Interviewer: The target is a Sel1 repeat family protein from an Oceanospirillaceae bacterium.

Its sequence is: MHSLHPWQSQVLLSYSLEDEVDMSQSGGHEFKLACQYEYQQSYLRAQFWYQTSARKGHHQGQNNLAVIYALGRVEQASPVDALNWLLKSAEQGDPLAKRNLTCLRIDSQTLSNQRFVI

The starting minibinder is: DEVEVDLSKYGSLLIRLLLTLLLKKIKENEEMRKAFVKAYKKSGGNMTLDEIADVIDKLAKKYAKDDPEKLKEYKFVLKHFREAIEKQKAQ

This is the structural model for those sequences.
Amino acid sequence: MHSLHPWQSQVLLSYSLEDEVDMSQSGGHEFKLACQYEYQQSYLRAQFWYQTSARKGHHQGQNNLAVIYALGRVEQASPVDALNWLLKSAEQGDPLAKRNLTCLRIDSQTLSNQRFVI
Amino acid sequence: DEVEVDLSKYGSLLIRLLLTLLLKKIKENEEMRKAFVKAYKKSGGNMTLDEIADVIDKLAKKYAKDDPEKLKEYKFVLKHFREAIEKQKAQ
Repeated sequence: MHSLHPWQSQVLLSYSLEDEVDMSQSGGHEFKLACQYEYQQSYLRAQFWYQTSARKGHHQGQNNLAVIYALGRVEQASPVDALNWLLKSAEQGDPLAKRNLTCLRIDSQTLSNQRFVI
Repeated sequence: DEVEVDLSKYGSLLIRLLLTLLLKKIKENEEMRKAFVKAYKKSGGNMTLDEIADVIDKLAKKYAKDDPEKLKEYKFVLKHFREAIEKQKAQ
């Protein structure tokens, strides 16, 4: 049993290379490429292509981008960015995103900044 | 004309994250940002979560009515925000 990142104890779900890609949406090719990089544990490259896929509106790309952010796989990720992409994916009806929203647990230390300037 | 919203005085971590997300989206639209700041200052920084949700709802309807994708985005995040507030009240 692998030791889980604190957020991973919530079993955040991602699509993998073995899952069927929704090719009815724009961004399916970028999503597939991102999955290949993630399999190789090339997280920065995976993040780039997931982001490209997600910006095109691809629901699986949005879900997987959110999970990369939530797991802290890239330095500039934040819980707010993870939540934003998860919500966009869930709005489209993505089943993994919906489950991830019900299981999301945020480390309180990640929210150390308790003030927002607007 | 900037203000600082003190997130620590509001509920659960999920509520604070949803509020942060809503405020970030409002900040992207200068007219909405200014209107929110005006309402927040008028309250003396003492808006309830329900009042915040109501204000943001009204601002989205007023300032994003000609941008259906943006309006949909605001409404979806607001839906989750209101649900989180109600869940907290039930506890």

Designer: All structures and outcomes here are computed predictions, not measurements.

Interviewer: What happens when binder Phe76, in helix 4, goes to Met?

Designer: The design ranks far higher and becomes the best so far. Phe76 lies against target Leu87, Ala90 and Glu91. Met keeps Leu87 and Glu91 but trades Ala90 for Lys88, and binder Lys79 gains a salt bridge to target Glu91. A flexible hydrophobic chain may follow this helical surface better than a rigid ring.

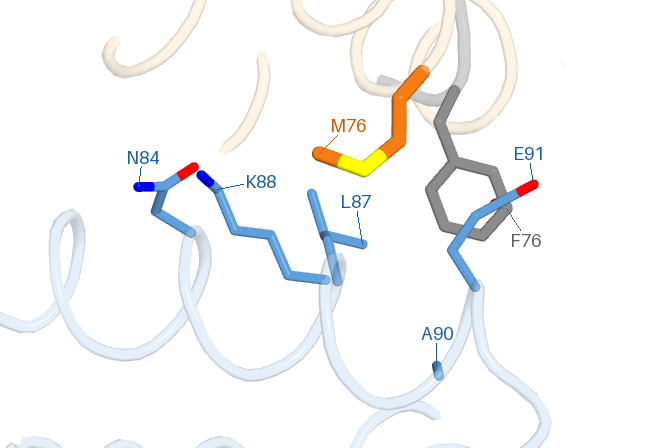
Binder Phe76 to Met, with the old side chain gray, the new one orange, and target residues including Leu87, Lys88 and Glu91 blue. Dashes in these pictures mark polar contacts in a single prediction; the text counts only contacts that most of the models share.

Interviewer: And if that Met76 goes to His?

Designer: It ranks far lower, so Met stays. His hydrogen bonds to the backbone of target Leu87 and still touches Leu87 and Glu91, but the Lys88 contact and binder Lys79's salt bridge disappear. One hydrogen bond seems a poor exchange for the fit of Met.

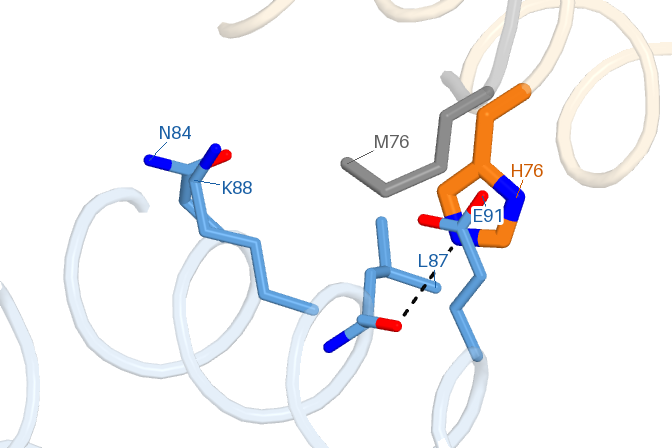
Binder Met76 to His beside target Leu87, Lys88 and Glu91.

Interviewer: How about two mutations, Glu4 to Arg in the binder's strand and Leu21 to Tyr in helix 1?

Designer: The pair ranks far lower and is dropped. Glu4 normally forms a salt bridge with target Arg115 and touches Val117, while Leu21 rests on target Val80 and Asn84. The mutant cannot be placed reliably on the target, so its contacts are unknown. Arg might repel Arg115, or Tyr might crowd the interface, but neither can be singled out.

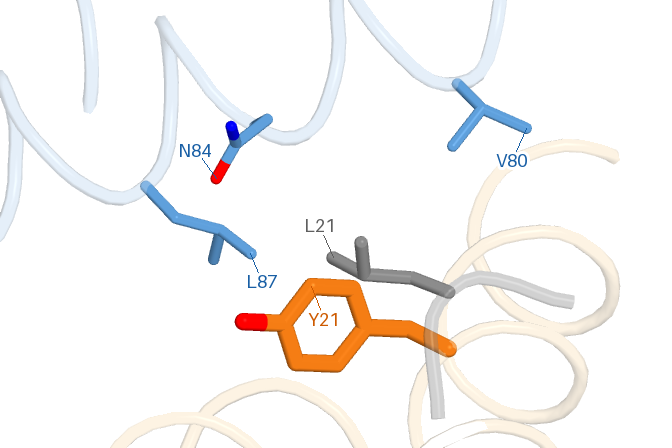
Binder Leu21 to Tyr with target Val80, Asn84 and Leu87.

Interviewer: What does binder Leu21 to Val do alone?

Designer: That also ranks far lower, and Leu remains. Val still reaches target Val80 and Asn84, but binder Glu73 loses its salt bridge with target Lys88. Val is shorter and less suited to a helix, so it may fill the space poorly and shift nearby contacts.

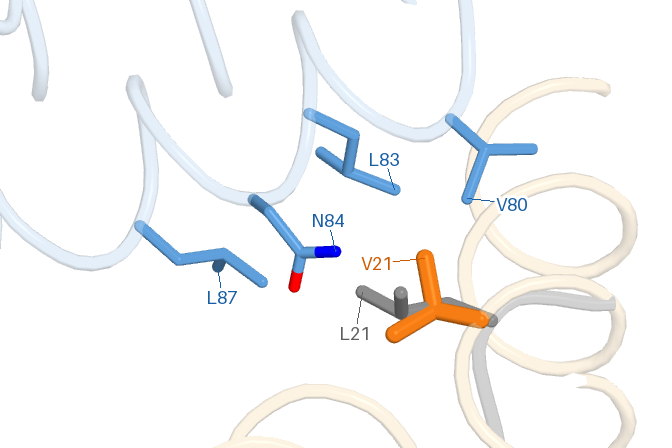
Binder Leu21 to Val near target Val80, Leu83, Asn84 and Leu87.

Interviewer: Back in binder helix 4, how does Met76 to Tyr fare?

Designer: It falls far below the best design so far, which keeps Met. Tyr touches target Leu87, Ala90 and Glu91, just as Phe does, and binder Lys79's salt bridge is lost. All three rings tried here lack both that bridge and the Lys88 contact, which suggests that the site prefers a flexible chain.

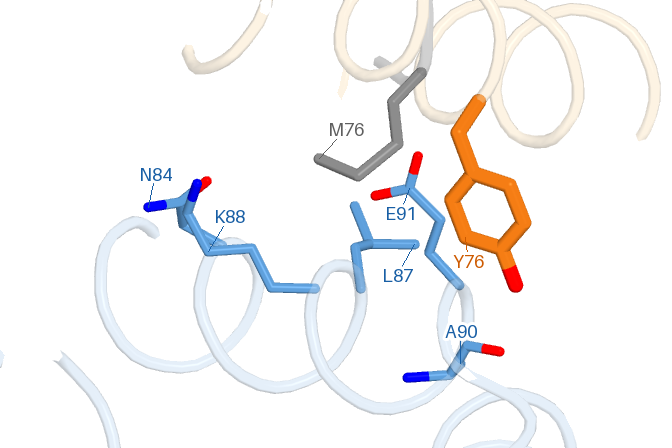
Binder Met76 to Tyr alongside target Leu87, Lys88, Ala90 and Glu91.

Interviewer: What about binder Lys25 to His in helix 1, with Phe36 to His in helix 2?

Designer: This design ranks lower, and neither mutation is kept. Position 25 only grazes target Asn84 either way. His36 keeps the contact Phe makes with target Ile118, and binder Leu14 gains one with target Leu83, so the contacts don't explain the drop. A polar ring may suit Ile118 less well, though that mutation isn't isolated.

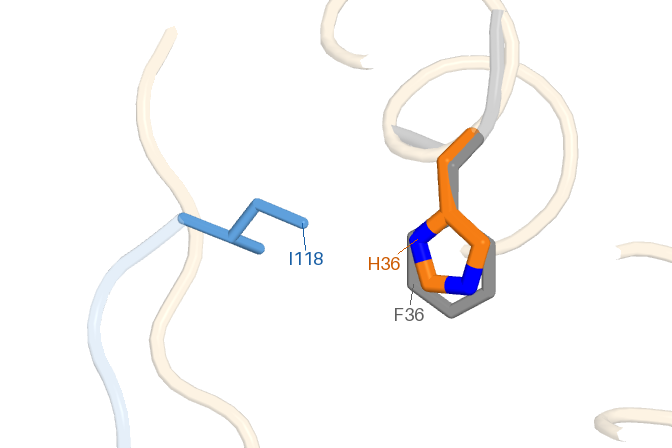
Binder Phe36 to His next to target Ile118.

Interviewer: How does Leu17 to Trp, in binder helix 1, turn out?

Designer: It ranks far lower, leaving Leu in place. In the best design so far, Leu17 makes light contact with target Trp7, Pro79, Val80, Leu83 and Leu111. With Trp, the prediction gives no dependable arrangement of the complex. I infer that a side chain with so many neighbours has little room to grow.

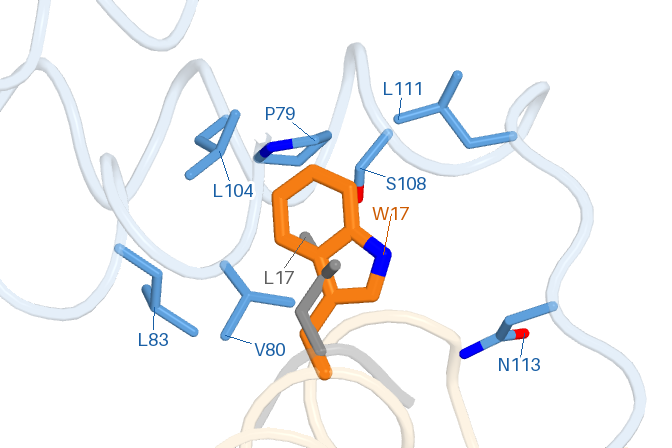
Binder Leu17 to Trp among target Pro79, Val80, Leu83 and Leu111.

Interviewer: And Thr20 to Glu, a turn along the same helix?

Designer: That ranks higher and is carried forward. Like Thr, Glu lies against target Val80 and Phe116, and it adds a hydrogen bond to target Gln114. Binder Leu7 also gains contact with target Phe116, and binder Val77 with target Leu87. The longer chain plausibly preserves the packing while bringing its carboxylate to a polar partner.

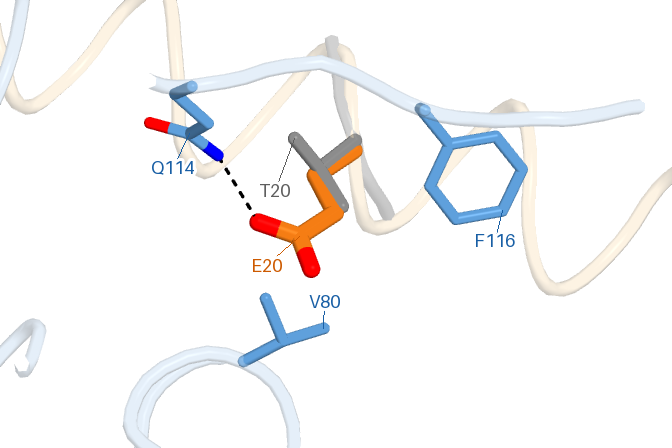
Binder Thr20 to Glu with target Val80, Gln114 and Phe116.

Interviewer: What if the new Glu20 goes to Arg?

Designer: The design ranks lower, so Glu stays. Arg still meets target Val80 and Phe116, but it hydrogen bonds to the backbone of Asn113 in place of Gln114. The contacts just gained by binder Leu7 and Val77 vanish. Length alone appears insufficient, and Glu's shape or charge may seat the binder better.

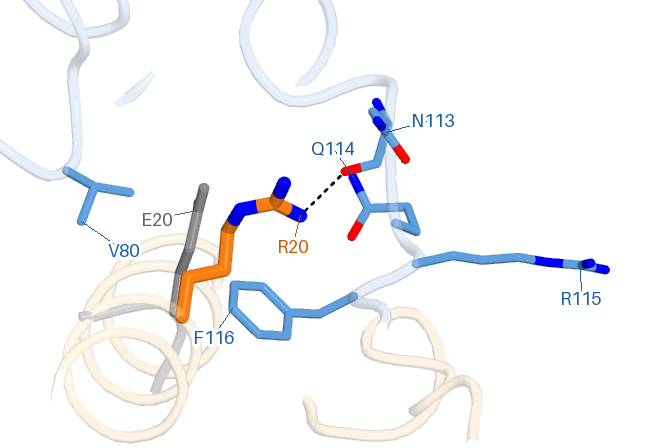
Binder Glu20 to Arg near target Val80, Asn113, Gln114 and Phe116.

Interviewer: What comes of binder Leu13 to Gly in helix 1, together with His80 to Tyr in helix 4?

Designer: Together they rank higher, and both join the best design so far. Leu13 sits against target Pro6, Ile106 and Leu111, whereas Gly only brushes the latter two. However, binder Leu14 now reaches target Leu83 and Ile106, and binder Leu17 also reaches Ile106. Tyr80, like His, touches target Leu87 and hydrogen bonds to Glu91. Removing bulk may let helix 1 settle closer, or Tyr may cover Leu87 better, but the credit belongs to the pair.

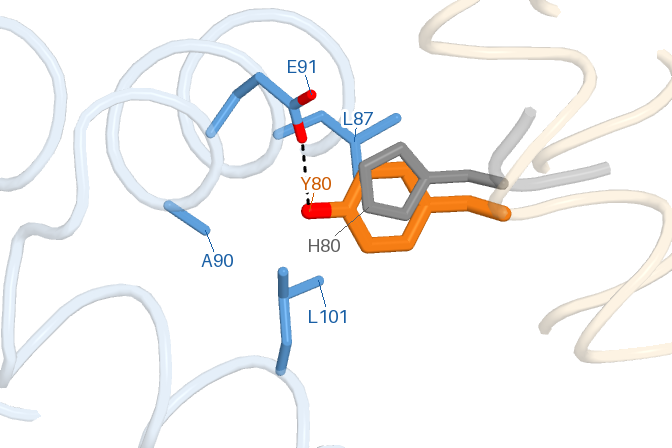
Binder His80 to Tyr beside target Leu87, Ala90, Glu91 and Leu101.

Interviewer: How do Arg16 to Gln and Lys24 to Glu, both in binder helix 1, compare with that?

Designer: They rank about the same and aren't adopted. Gln16 keeps Arg's contact with target Leu111. Position 24 stays against target Phe116, but its salt bridge with Asp81 gives way to two neighbouring negative charges. Hydrogen bonds from binder Ser8 to target Gln114 and from binder Lys25 to target Asn84 also go. The contacts don't explain why this costs so little.

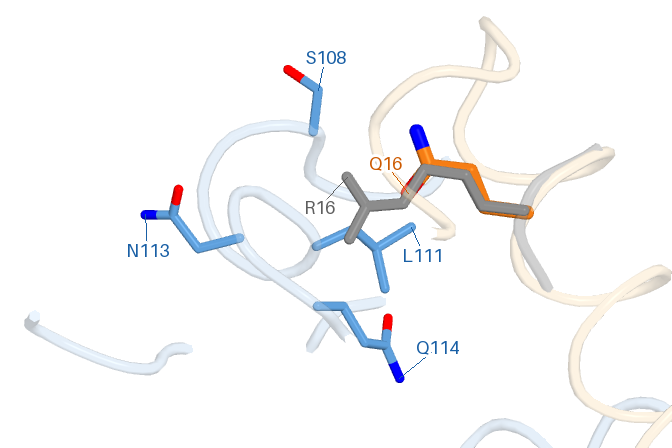
Binder Arg16 to Gln with target Ser108, Leu111, Asn113 and Gln114.

Interviewer: And binder Arg16 to Gln by itself?

Designer: The rank is essentially unchanged, so Arg stays. Gln still touches target Leu111 and adds a hydrogen bond to its backbone, while binder Ser8 loses its backbone bond to target Gln114. A positive charge seems unnecessary here.

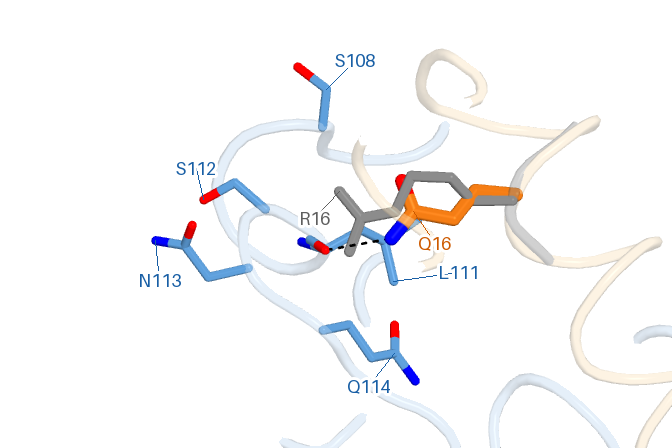
Binder Arg16 to Gln near target Leu111, Ser112 and Gln114.

Interviewer: What about binder Lys24 to Glu by itself?

Designer: It ranks about level, and Lys is retained. Glu again loses the salt bridge and puts a like charge near target Asp81, while keeping contact with Phe116. Perhaps water screens these charges, and the carbon portion of either side chain supplies the packing.

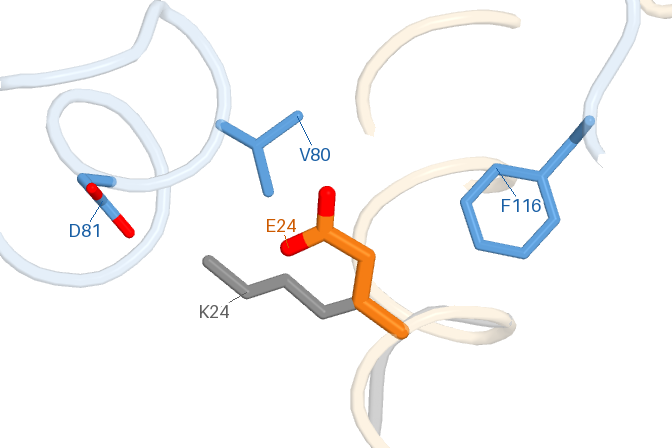
Binder Lys24 to Glu beside target Val80, Asp81 and Phe116.

Interviewer: In the loop after the binder's strand, what does Ser8 to Gln do?

Designer: The rank hardly moves, and the mutation is left out. The backbone hydrogen bond to target Gln114 gives way to glancing contacts with Ser112 and Gln114. That bond appears dispensable, as it does in the designs with Gln16.

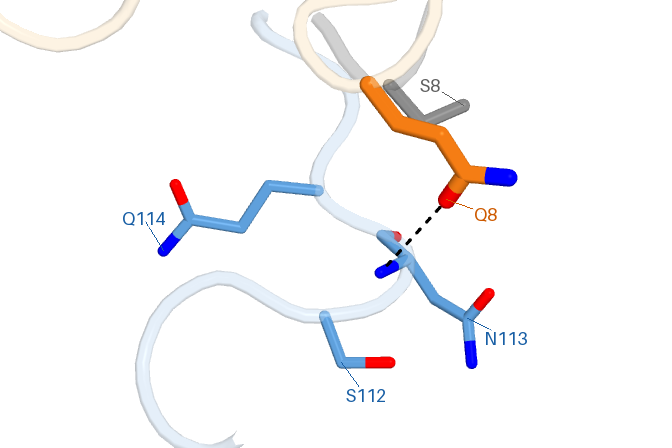
Binder Ser8 to Gln alongside target Ser112, Asn113 and Gln114.

Interviewer: How about Ile26 to Val in binder helix 1?

Designer: It ranks much the same, so Ile remains. Both side chains touch target Ile118. Binder Arg16 gains a hydrogen bond to the backbone of target Leu111, while Ser8 loses its bond to target Gln114. A slightly smaller hydrophobic residue seems adequate here.

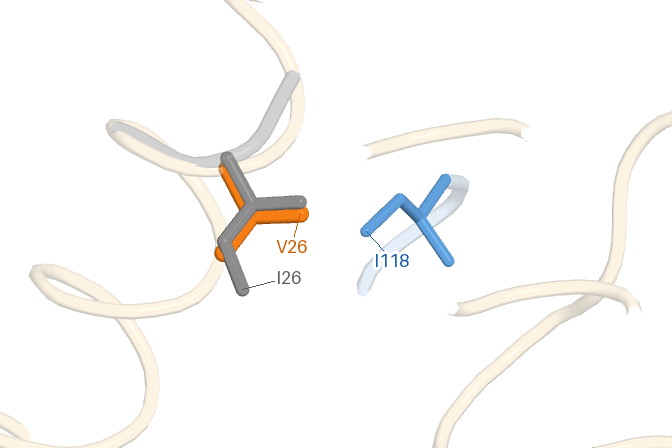
Binder Ile26 to Val next to target Ile118.

Interviewer: And Arg33 to Val in binder helix 2?

Designer: That is roughly a tie, and Arg stays. Val takes over the contact with target Ile118, suggesting that Arg contributes through its carbon chain more than its charge. Binder Leu14 and Leu23 lose touch with target Leu83 and Ile118, respectively, at no evident cost.

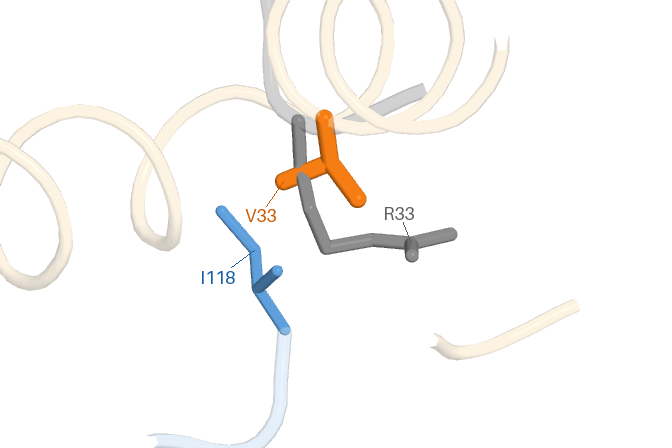
Binder Arg33 to Val with target Ile118.

Interviewer: What happens with Lys79 to Arg in binder helix 4?

Designer: The ranking holds steady, and Lys is kept. Either residue forms the salt bridge with target Glu91, so the positive charge probably matters more than the group that carries it.

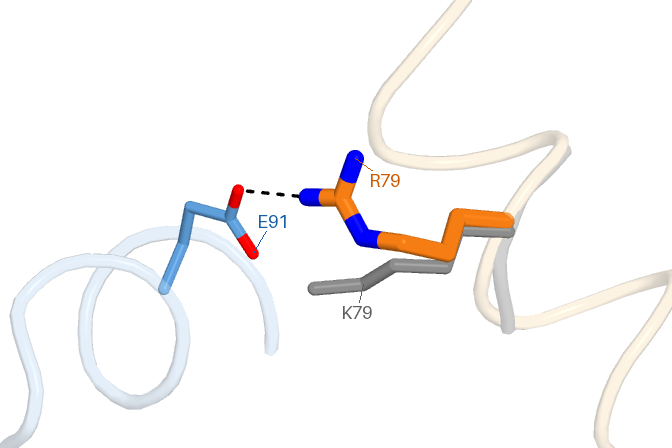
Binder Lys79 to Arg beside target Glu91.

Interviewer: What about Glu2 to Ser, in the binder's opening loop, combined with Lys24 to Glu?

Designer: This ranks about the same as the best design so far, and neither is carried forward. Glu2 lies against target Val117 and Ile118, which Ser only skims. Glu24 again sits near target Asp81 and touches Phe116. Binder Arg16 gains a hydrogen bond to the backbone of target Leu111, and Ser8 loses its bond to target Gln114. Since Lys24 to Glu alone changes little, the Glu2 side chain probably adds little too.

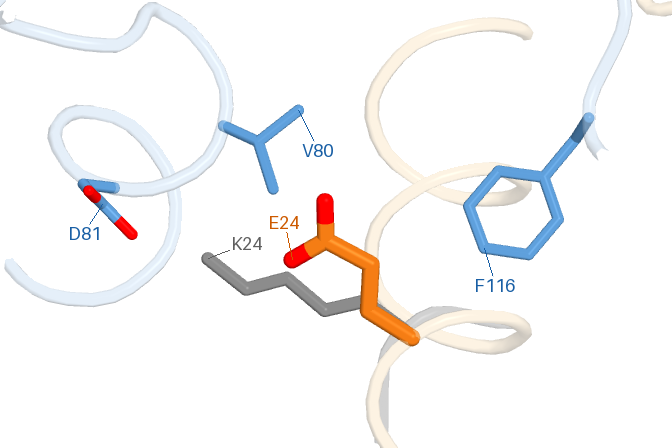
Binder Lys24 to Glu near target Val80, Asp81 and Phe116.

Interviewer: Which design is best overall?

Designer: The one carrying Leu13 to Gly, Thr20 to Glu, Phe76 to Met and His80 to Tyr. It ranks far higher than the start, and its interface is predicted with confidence.

Its sequence is: DEVEVDLSKYGSGLIRLLLELLLKKIKENEEMRKAFVKAYKKSGGNMTLDEIADVIDKLAKKYAKDDPEKLKEYKMVLKYFREAIEKQKAQ

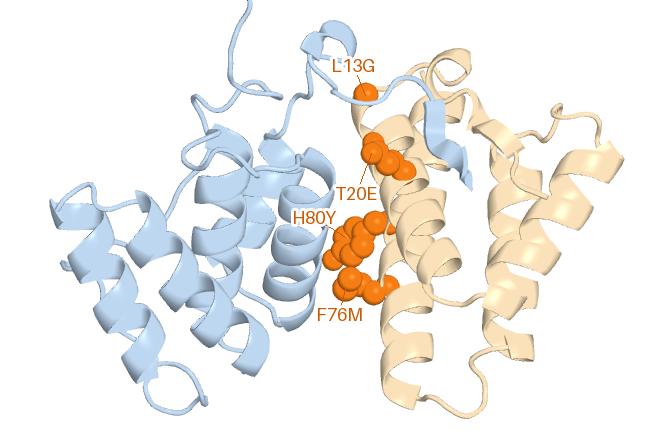
The whole final complex, with the target pale blue, the binder pale orange and the side chains that differ from the start as orange spheres.

Interviewer: So what does this target want from a binder?

Designer: The predictions favor hydrophobic packing beside a paired strand. Binder Val3, Val5 and Leu7 make backbone hydrogen bonds with target Ile118, Phe116 and Gln114, while binder Leu23, Ile26, Phe36 and Val37 gather around Ile118. Near target Val80, Leu is favored at binder positions 17 and 21. Glu is preferred to Thr or Arg at 20, although its hydrogen bond to target Gln114 is absent from the final model and may not be the reason.

Against target Leu87, Lys88 and Glu91, the predictions favor flexible Met at binder position 76, with Lys or Arg at 79 pairing with Glu91. Tyr80 and Gly13 are supported only in combination.

They argue against rings at 76, Trp at 17 and Val at 21, and against pairing Arg4 with Tyr21 or His25 with His36. Binder positions 2, 8, 16, 24, 26 and 33 tolerate the mutations tried, even a charge reversal at 24. Predicted binding seems more sensitive to side-chain fit at the central positions than to these other contacts.